The target is an ABC transporter domain-containing protein, and the sequence shown may be a single domain of it.

Target sequence: METIALNDLTIGYHHNCIAAHLQASLSAGTLTCLLGSNGMGKSTLLNTMSGALPPLGGTVDIAGKSIAAYSAKALAKQMSIVLTRPITVQQLCVNELVALGRYPYTDHWGRLTSHDETIVMESLSLVGMQAFSQRKVGTLSDGERQKVMIAKALAQQTPIILLDEPTAFLDFPSKIDMLKLLKHLAHRLQKTILLSTHDLAFALKMADNLWLMQAGKLHEGTPKQLADTGLLANYIHQKDVTFNPQTMEISYQSKVDI

Starting nanobody (VHH), numbered sequentially along the chain: EVQLVESGGGLVQTGDSLRLSCAASGSIFNDAGLAWFRQAPGKQRELVARVYVLGLEEYADFAKVRFTISRDTAKQTVYLQMSSLRPEDTAVYYCAVLRGTREYWGQGTQVTVSS

Structure prediction before any mutation:
């Protein structure tokens, strides 16, 4: 079932169009990886889809309704967002930062229930940060802070999760664990998850679908579908790197190896 | 004060099935994280299965195919259905509940699987 759609969407800044007339959709229960070279507009697209940046044209629709028509609180029940930028709330404890994800569900006074506290603690447990619940955010490493920000998004309990480079600060084992968690959440809870990444090998292996931004256009399909059309090979074309569309593997070749 | 009481343990043979139960006073299982842990002699307590308020179920690798966690909200009871039991499943099994920031634990029930 379609949960969020781009309808003739044009993204950019004022008069600087980055991509025009985008048509795409995401389905419940899917993990989709957004690929594209630096500067091709991945963050601009995610910010536009989140409602943080107005489109230059077209719409972003949730269940057939433009996100521009949602109140901030109503949109926060539909969509959670993880950005890579630094957080300025260093005086908060980790559990307090994650609890901000419960804002859409609190009364006028902002009070948390026992139910909210359970969700906060479970969200931290899912990202492996439960033991850090009383730690000050300012004492966290970049990777630890990223896990806490993902826990905050999980605590928001939304059908749609958008993540901008969520594994950029994670070491290799943590990156695998995070991608497995996100795929598990998509499949078991029928969430729509879109994440941008530079990690092509993991995207090809883990994603249910790909969104590929190339030359001002957005291509969508399974990894195999995009491999069969040659679009992945065109995107992957780099010195010392080859792509085998039959095995979906990326191979590296050293210049010295002959 | 919340009390959790496990039952249903005992001595069984390899290949048998066993259903553990955990009962609580009051409505503690509503909107709570639920889990089963086990501890074999001389080993650390390890997760067997968990149900999150967030809606996920999690199983340890050894339990994924053979064990099922479930609950009956009306009876305020959580269950662990164990099948194809092996001698290495011999342990004390503990029911655990996360509500708010508090963890509650039962006293445990012994499961012994003979070869």
């Amino acid at each position: 079932m379609e949960t969020i759609a781009l309808n003739d969407l044009t993204i950019g800044y004022h008069h600087n169009c980055i991509a025009a007339h985008l048509q795409a959709s995401l389905s419940a229960g899917t993990l989709t990886c957004l690929l594209g070279s630096n500067g091709m507009g991945k963050s601009t697209l995610l910010n536009t889809m989140s409602g943080a940046l107005p489109p230059l044209g077209g719409t972003v629709d949730i269940a057939g309704k433009s996100i521009a028509a949602y109140s901030a609180k109503a949109l926060a029940k539909q969509m959670s967002i993880v950005l890579t930028r630094p957080i300025t709330v260093q005086q908060l404890c980790v559990n307090e930062l994650v609890a901000l994800g419960r804002y859409p569900y609190t009364d006028h006074w902002g009070r948390l229930t026992s139910h909210d506290e359970t969700i906060v603690m479970e969200s931290l447990s899912l990202v492996g940060m439960q033991a850090f619940s009383q730690r000050k955010v300012g004492t966290l490493s970049d990777g630890e802070r990223q896990k806490v920000m993902i826990a905050k998004a999980l605590a928001q309990q939304t059908p749609i999760i958008l993540l901008d480079e969520p594994t950029a600060f994670l070491d290799f084992p943590s990156k695998i664990d995070m991608l497995k968690l996100l795929k598990h959440l998509a499949h078991r809870l029928q969430k729509t998850i879109l994440l941008s990444t530079h990690d092509l090998a993991f995207a090809l292996k883990m994603a249910d679908n790909l969104w590929l931004m190339q030359a001002g256009k957005l291509h969508e399909g399974t990894p195999k579908q995009l491999a069969d059309t040659g679009l992945l090979a065109n995107y992957i074309h780099q010195k010392d790197v080859t792509f085998n569309p039959q095995t979906m593997e990326i191979s590296y070749q050293s210049k010295v190896d002959i | 004060e919340v009390q959790l009481v496990e039952s249903g343990g005992g001595l069984v043979q390899t290949g048998d099935s066993l259903r553990l139960s955990c009962a609580a006073s009051g409505s503690i299982f509503n909107d709570a994280g639920l889990a089963w842990f086990r501890q074999a002699p001389g080993k650390q307590r390890e997760l067997v299965a968990r149900v999150y308020v967030l809606g996920l179920e999690e199983y340890a690798d050894f339990a994924k195919v053979r064990f099922t966690i479930s609950r009956d909200t009306a009876k305020q009871t959580v269950y662990l259905q164990m099948s194809s039991l092996r001698p290495e499943d011999t342990a004390v099994y503990y029911c655990a509940v996360l509500r708010g920031t508090r963890e509650y634990w039962g006293q445990g029930t012994q499961v012994t699987v003979s070869s």

All structures and binding outcomes here are predicted, not measured.

In the presence of R50G+V53A+G100D, predicted binding to the target is greatly diminished relative to the starting design, the initial parent. In the parent, CDR2 residue R50 hydrogen-bonds to target S125, and V53 rests against target T118, I119 and E122. In CDR3, the G100 backbone hydrogen-bonds to target S114 and T118. The variant cannot be placed reliably on the target. Trimming two side chains and adding a charged one at a close backbone approach could each contribute.

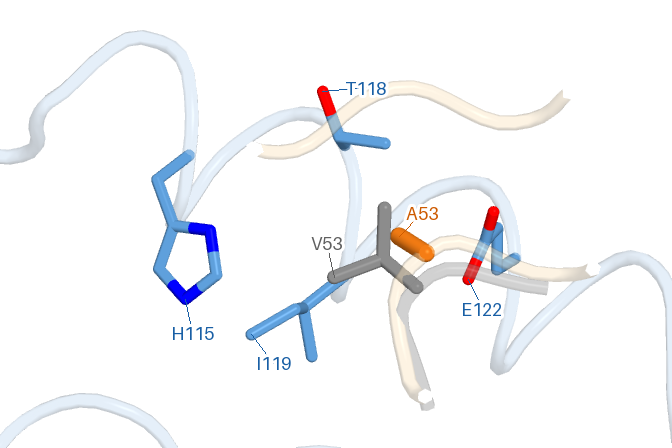
V53A overlaid on the parent's pose near target H115, T118, I119 and E122, with the old side chain gray, the new one orange and target residues blue. Throughout, dashed lines are the polar contacts of just the one model drawn; some don't hold up in repeat predictions, and the text doesn't count them.

The binder with Y52D+V53T is predicted to underperform the parent by a wide margin. The parent's Y52 ring lies against target E122 and L126, while the variant has no dependable docking arrangement. Aspartate would put a negative charge beside E122, and threonine would bring a hydroxyl to the greasy surface of target I119. Both seem poor matches.

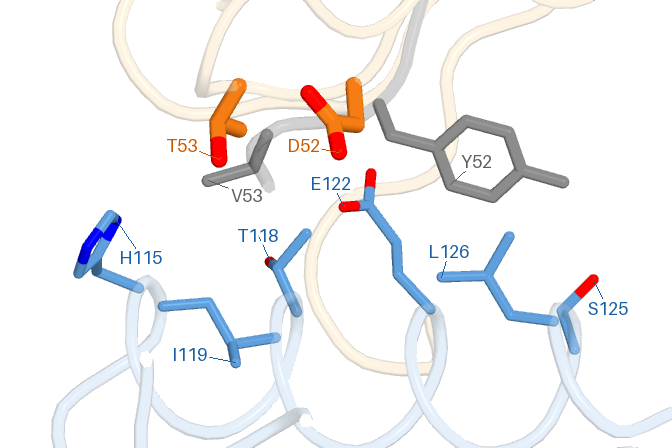
Y52D+V53T overlaid on the parent's pose, with target T118, I119, E122 and L126.

The modeled complex suggests that Y52L+L54S loosens binding versus the parent. L54 normally nestles against target I119, E122 and Q157, with its backbone hydrogen-bonded to E122. The variant's placement is uncertain, so its contacts cannot be read. Losing an aromatic ring and a leucine together probably leaves CDR2 too little nonpolar surface.

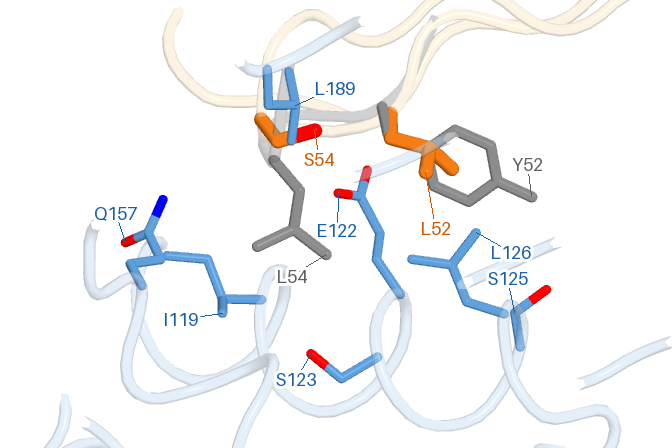
Y52L+L54S overlaid on the parent's pose, with target I119, E122, L126 and Q157.

The binder bearing E103K is expected to stick to the target far better than the parent. This CDR3 position makes no persistent target contact as either glutamate or lysine, so contacts do not explain the gain. The charge reversal might suit a target helix carrying E117 and E122, or it might alter how the loop sits. E103K is carried forward.

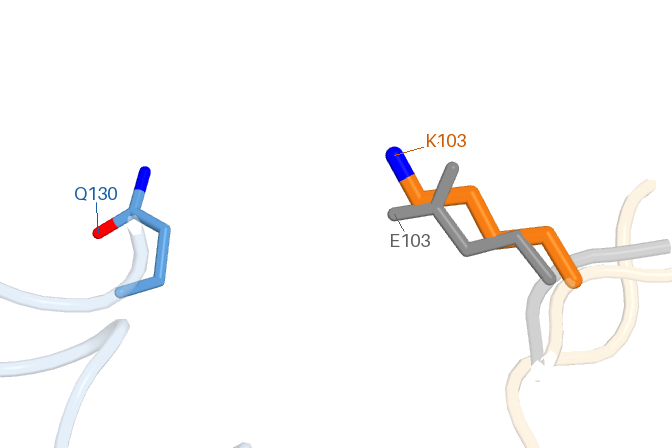
E103K, shown with target Q130.

V53L+E57I+R99Y probably makes a better binder, by prediction. L53 keeps the contacts with target T118 and I119 and the backbone hydrogen bond to E122, and its side chain now lies against H115 instead of E122. Y99 settles against target S114, which R99 only brushed. Position 57 stays peripheral, grazing target H184.

Elsewhere, the binder's D31 gains a backbone hydrogen bond to target T118, L98 engages T118, and T101 meets E117. The larger hydrophobic groups at 53 and 99 plausibly improve the fit along this helix, though no single mutation can be credited. This variant becomes the parent.

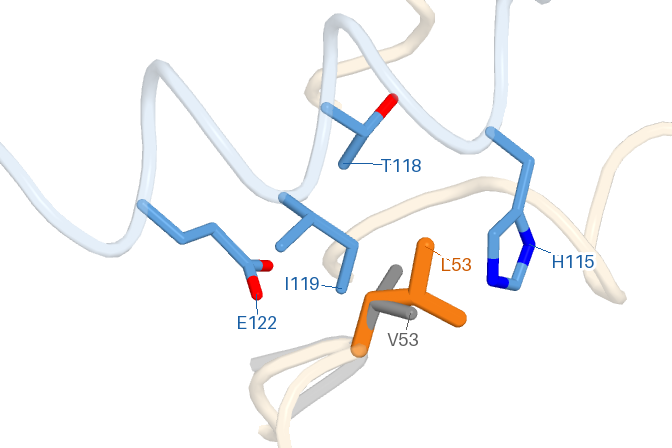
V53L, shown with target H115, T118, I119 and E122.

The next variant modeled is A32G, and it appears to impair binding severely. This CDR1 residue only skims target T118 before and after, so the contacts offer no explanation. Removing the methyl group may change the loop's flexibility or internal support in this parent.

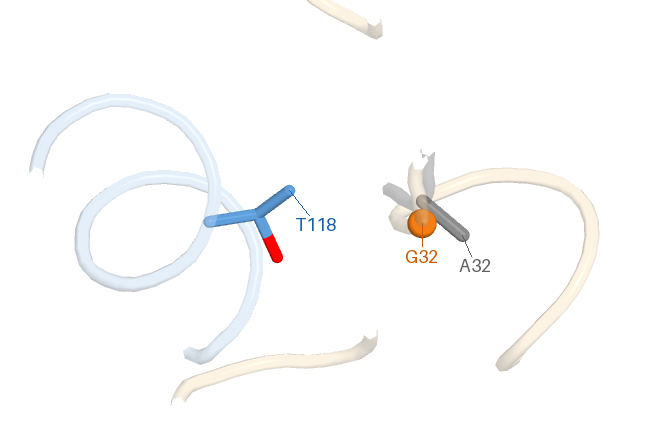
A32G, shown with target T118.

With L98F+R102G, computed binding is sharply diminished. L98 sits snugly against target T118, whereas the larger F98 hardly reaches it. Position 102 has no lasting target contact in either form. In CDR2, L56 trades target L185 for R188, which suggests that the binder shifts. A rigid ring may fit at 98 less well than leucine, but the added glycine could also unsettle CDR3.

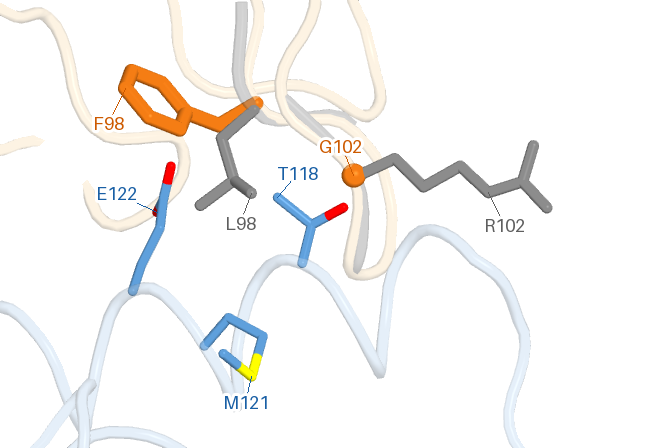
L98F+R102G, shown with target T118, M121 and E122.

The binder with I28V+A32G+L98F falls far short of the parent in predicted binding. Position 28 stays off the interface, and both G32 and F98 make only glancing contact with target T118. The binder's L56 leaves target H184 and L185 for R188, and T101 loses target E117. Both F98 variants thus show a similar displacement of L56, although A32G is damaging enough alone to account for this outcome.

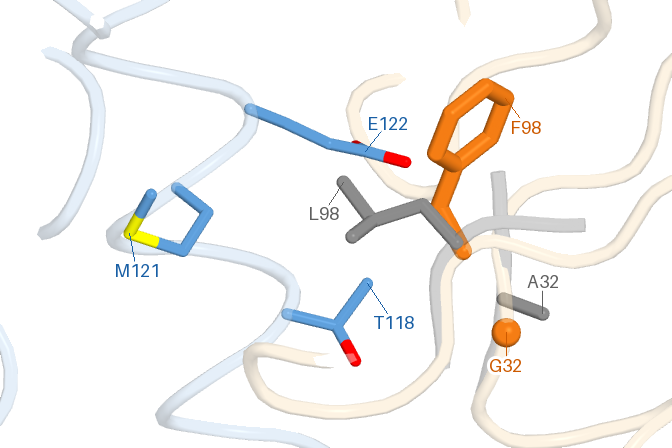
A32G and L98F, shown with target T118, M121 and E122.

Modeling suggests that G55D+G100I greatly loosens binding. In the parent, G55 lies at the edge of target L189 and the G100 backbone hydrogen-bonds to target T118. No trustworthy complex emerges for the variant. Glycine permits tight turns and close approaches, so a charge near L189 or a branched side chain near T118 could be hard to accommodate.

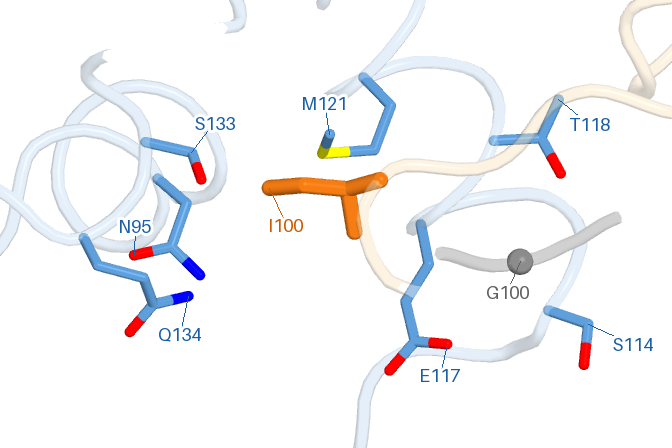
G100I overlaid on the parent's pose, with target S114, E117, T118 and M121.

The binder bearing R50Y+L54I+L98Q is predicted to stick less well than the parent. Y50 hydrogen-bonds to target E122, where R50 by now only brushes S125. I54 keeps target I119 and the backbone bond to E122, but gives up side-chain contact with E122 and Q157 and picks up L189. Q98 leaves target T118 to lie against M121 and hydrogen-bond to Q130.

The backbones of binder G33 and I57 also gain hydrogen bonds, to target E122 and R188 respectively. L56, however, abandons target L126, H184 and L185 for R188. The new polar contacts apparently do not repay the lost hydrophobic fit.

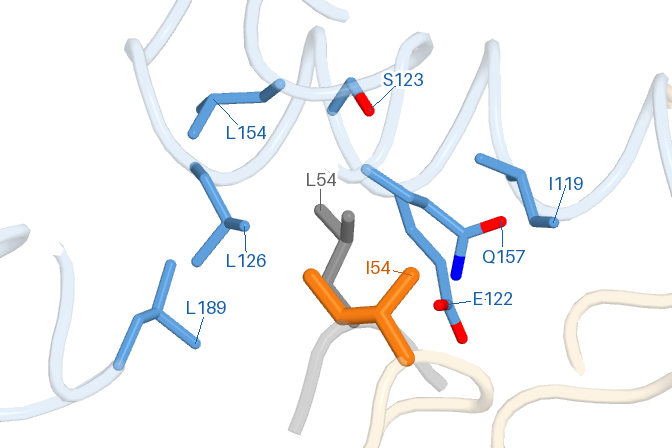
L54I, shown with target I119, E122, Q157 and L189.

A32G+L34F is probably a better binder, according to the model. G32 still only skims target T118, and position 34 has no stable target contact as leucine or phenylalanine. The changes are indirect: binder L98 adds target M121, while L56 loses target L126. Since A32G alone is strongly unfavorable in the same parent, F34 seems to compensate, perhaps by repacking the nanobody beneath its loops. L34F is not tested alone, so whether G32 helps is unknown. Both mutations are carried forward.

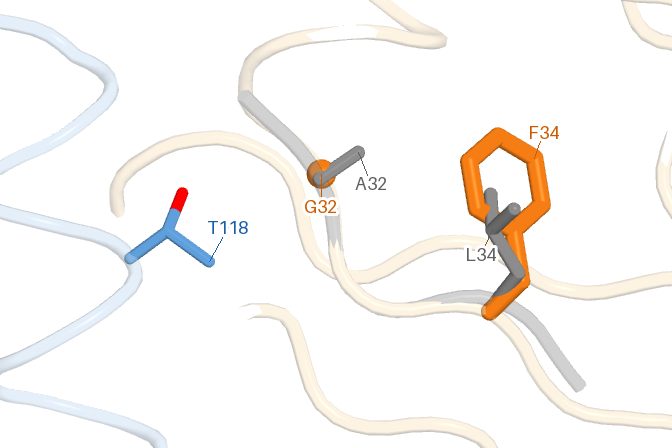
A32G+L34F, shown with target T118.

Modeled next is L56N, which appears to impair binding heavily. The parent's L56 leans on target H184 and L185, on a second helix, and with asparagine the binder finds no convincing position. The two side chains are similar in size, so this single mutation points to a need for nonpolar character here.

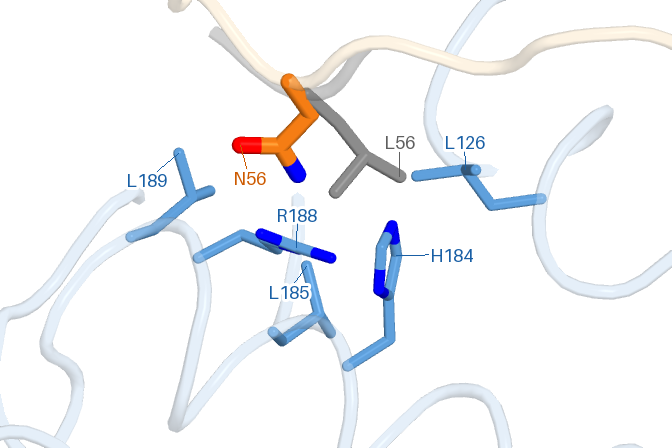
L56N overlaid on the parent's pose, with target L126, H184, L185, R188 and L189.

In the presence of R50G+L53M, predicted binding drops steeply. The parent's R50 has only marginal contact with target S125, while L53 fits against target H115, T118 and I119. The variant's binding mode is unresolved. Flexible methionine may fill that site less well, or glycine may weaken the strand leading into CDR2. Both R50G variants fare very poorly, but each carries other mutations.

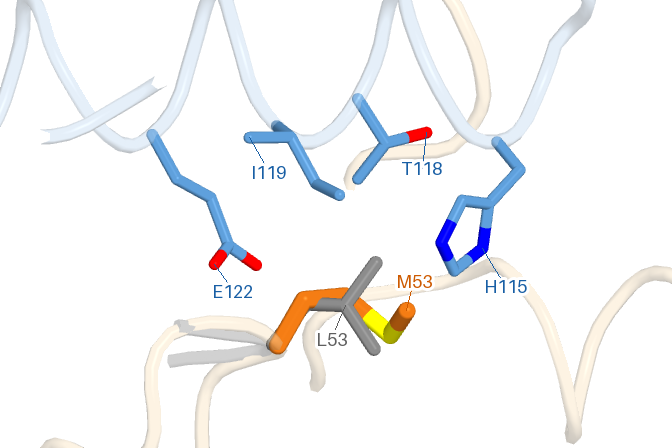
L53M, shown with target H115, T118, I119 and E122.

The binder with Y99Q underperforms the parent in the prediction. Q99 keeps the contact with target S114 and adds a hydrogen bond to it. Binder N30 gains a backbone hydrogen bond to target H115, L54 reaches target S123, and L56 regains L126. Against this, L56 loses target H184 and L185, and L98 loses T118. The tyrosine ring may help hold an orientation that is worth more than the extra hydrogen bonds.

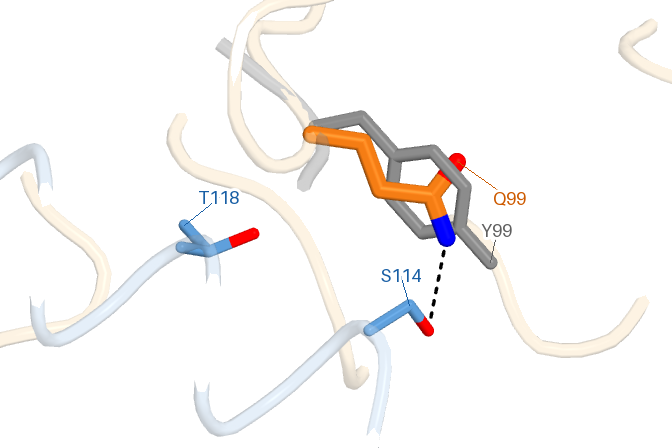
Y99Q, shown with target S114 and T118.

The modeled complex indicates that L54W+Y99S loosens binding substantially. W54 keeps target Q157 and spreads over L126, L154 and L189, but loses I119 and E122, including the backbone hydrogen bond. S99 only grazes target S114 and T118. Binder G100 gains a backbone bond to S114, yet L98 comes away from target T118 and M121. The bulky indole may push CDR2 out of place, while serine cannot supply the surface of a ring.

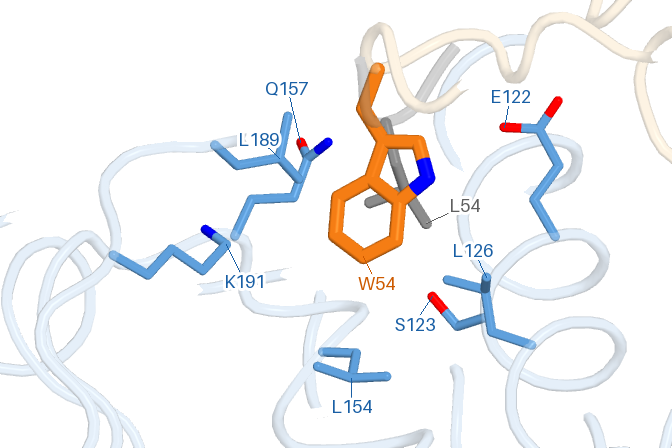
L54W, shown with target E122, L126, L154, Q157 and L189.

The binder bearing Y99K+G100V is expected to stick far worse than the parent. The parent uses Y99 against target S114 and the G100 backbone against T118, and the variant yields no reliable complex. Lysine removes the ring, and valine may crowd the backbone's approach. Either could be responsible.

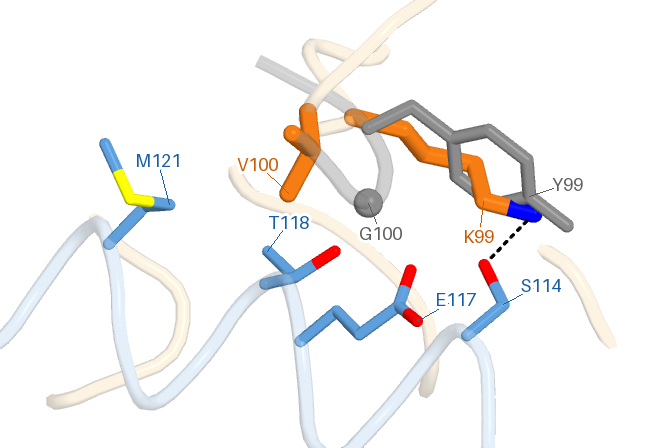
Y99K+G100V, shown with target S114, E117, T118 and M121.

The best design overall carries A32G+L34F+V53L+E57I+R99Y+E103K. It is predicted to bind far better than the starting nanobody, and its interface is modeled with confidence.

Final sequence: EVQLVESGGGLVQTGDSLRLSCAASGSIFNDGGFAWFRQAPGKQRELVARVYLLGLIEYADFAKVRFTISRDTAKQTVYLQMSSLRPEDTAVYYCAVLYGTRKYWGQGTQVTVSS

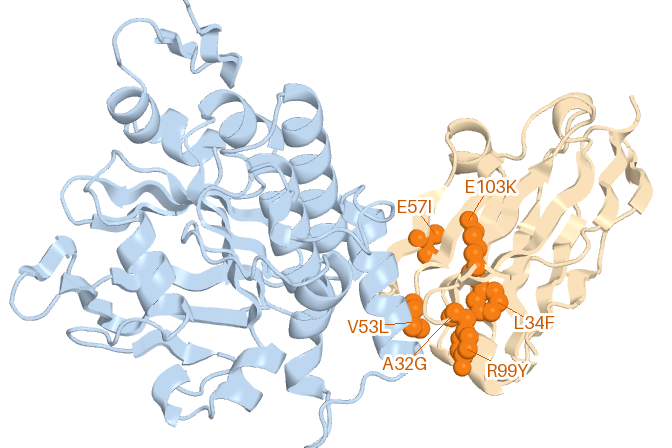
The final complex, with the target pale blue, the binder pale orange and side chains that differ from the start as orange spheres.

For this target, the predictions favor a hydrophobic CDR2 laid across the helix that runs through T118 and E122. The binder's Y52 covers target E122 and L126, L53 covers H115, T118 and I119, and L54 covers I119, E122 and Q157. The backbones of 53 and 54 hydrogen-bond to E122. Position 56 needs a nonpolar side chain such as leucine for target H184 and L185.

In CDR3, they favor leucine at 98 against target T118 and M121, tyrosine at 99 against S114, and glycine at 100, whose backbone bonds to T118. Binder T101 meets target E117, and D31 in CDR1 hydrogen-bonds to target H115 and T118. Away from the direct contacts, lysine is strongly preferred to glutamate at 103, and G32 is favorable only in combination with F34.

The clearest things to avoid are a polar replacement for L56, glutamine in place of Y99, and A32G alone. Variants with R50G, small or polar residues at 52 to 54, tryptophan at 54, phenylalanine at 98, or a side chain at 55 or 100 also have weaker predicted binding, though always alongside other mutations. In these models, extra hydrogen bonds do not make up for displacing L56 and L98.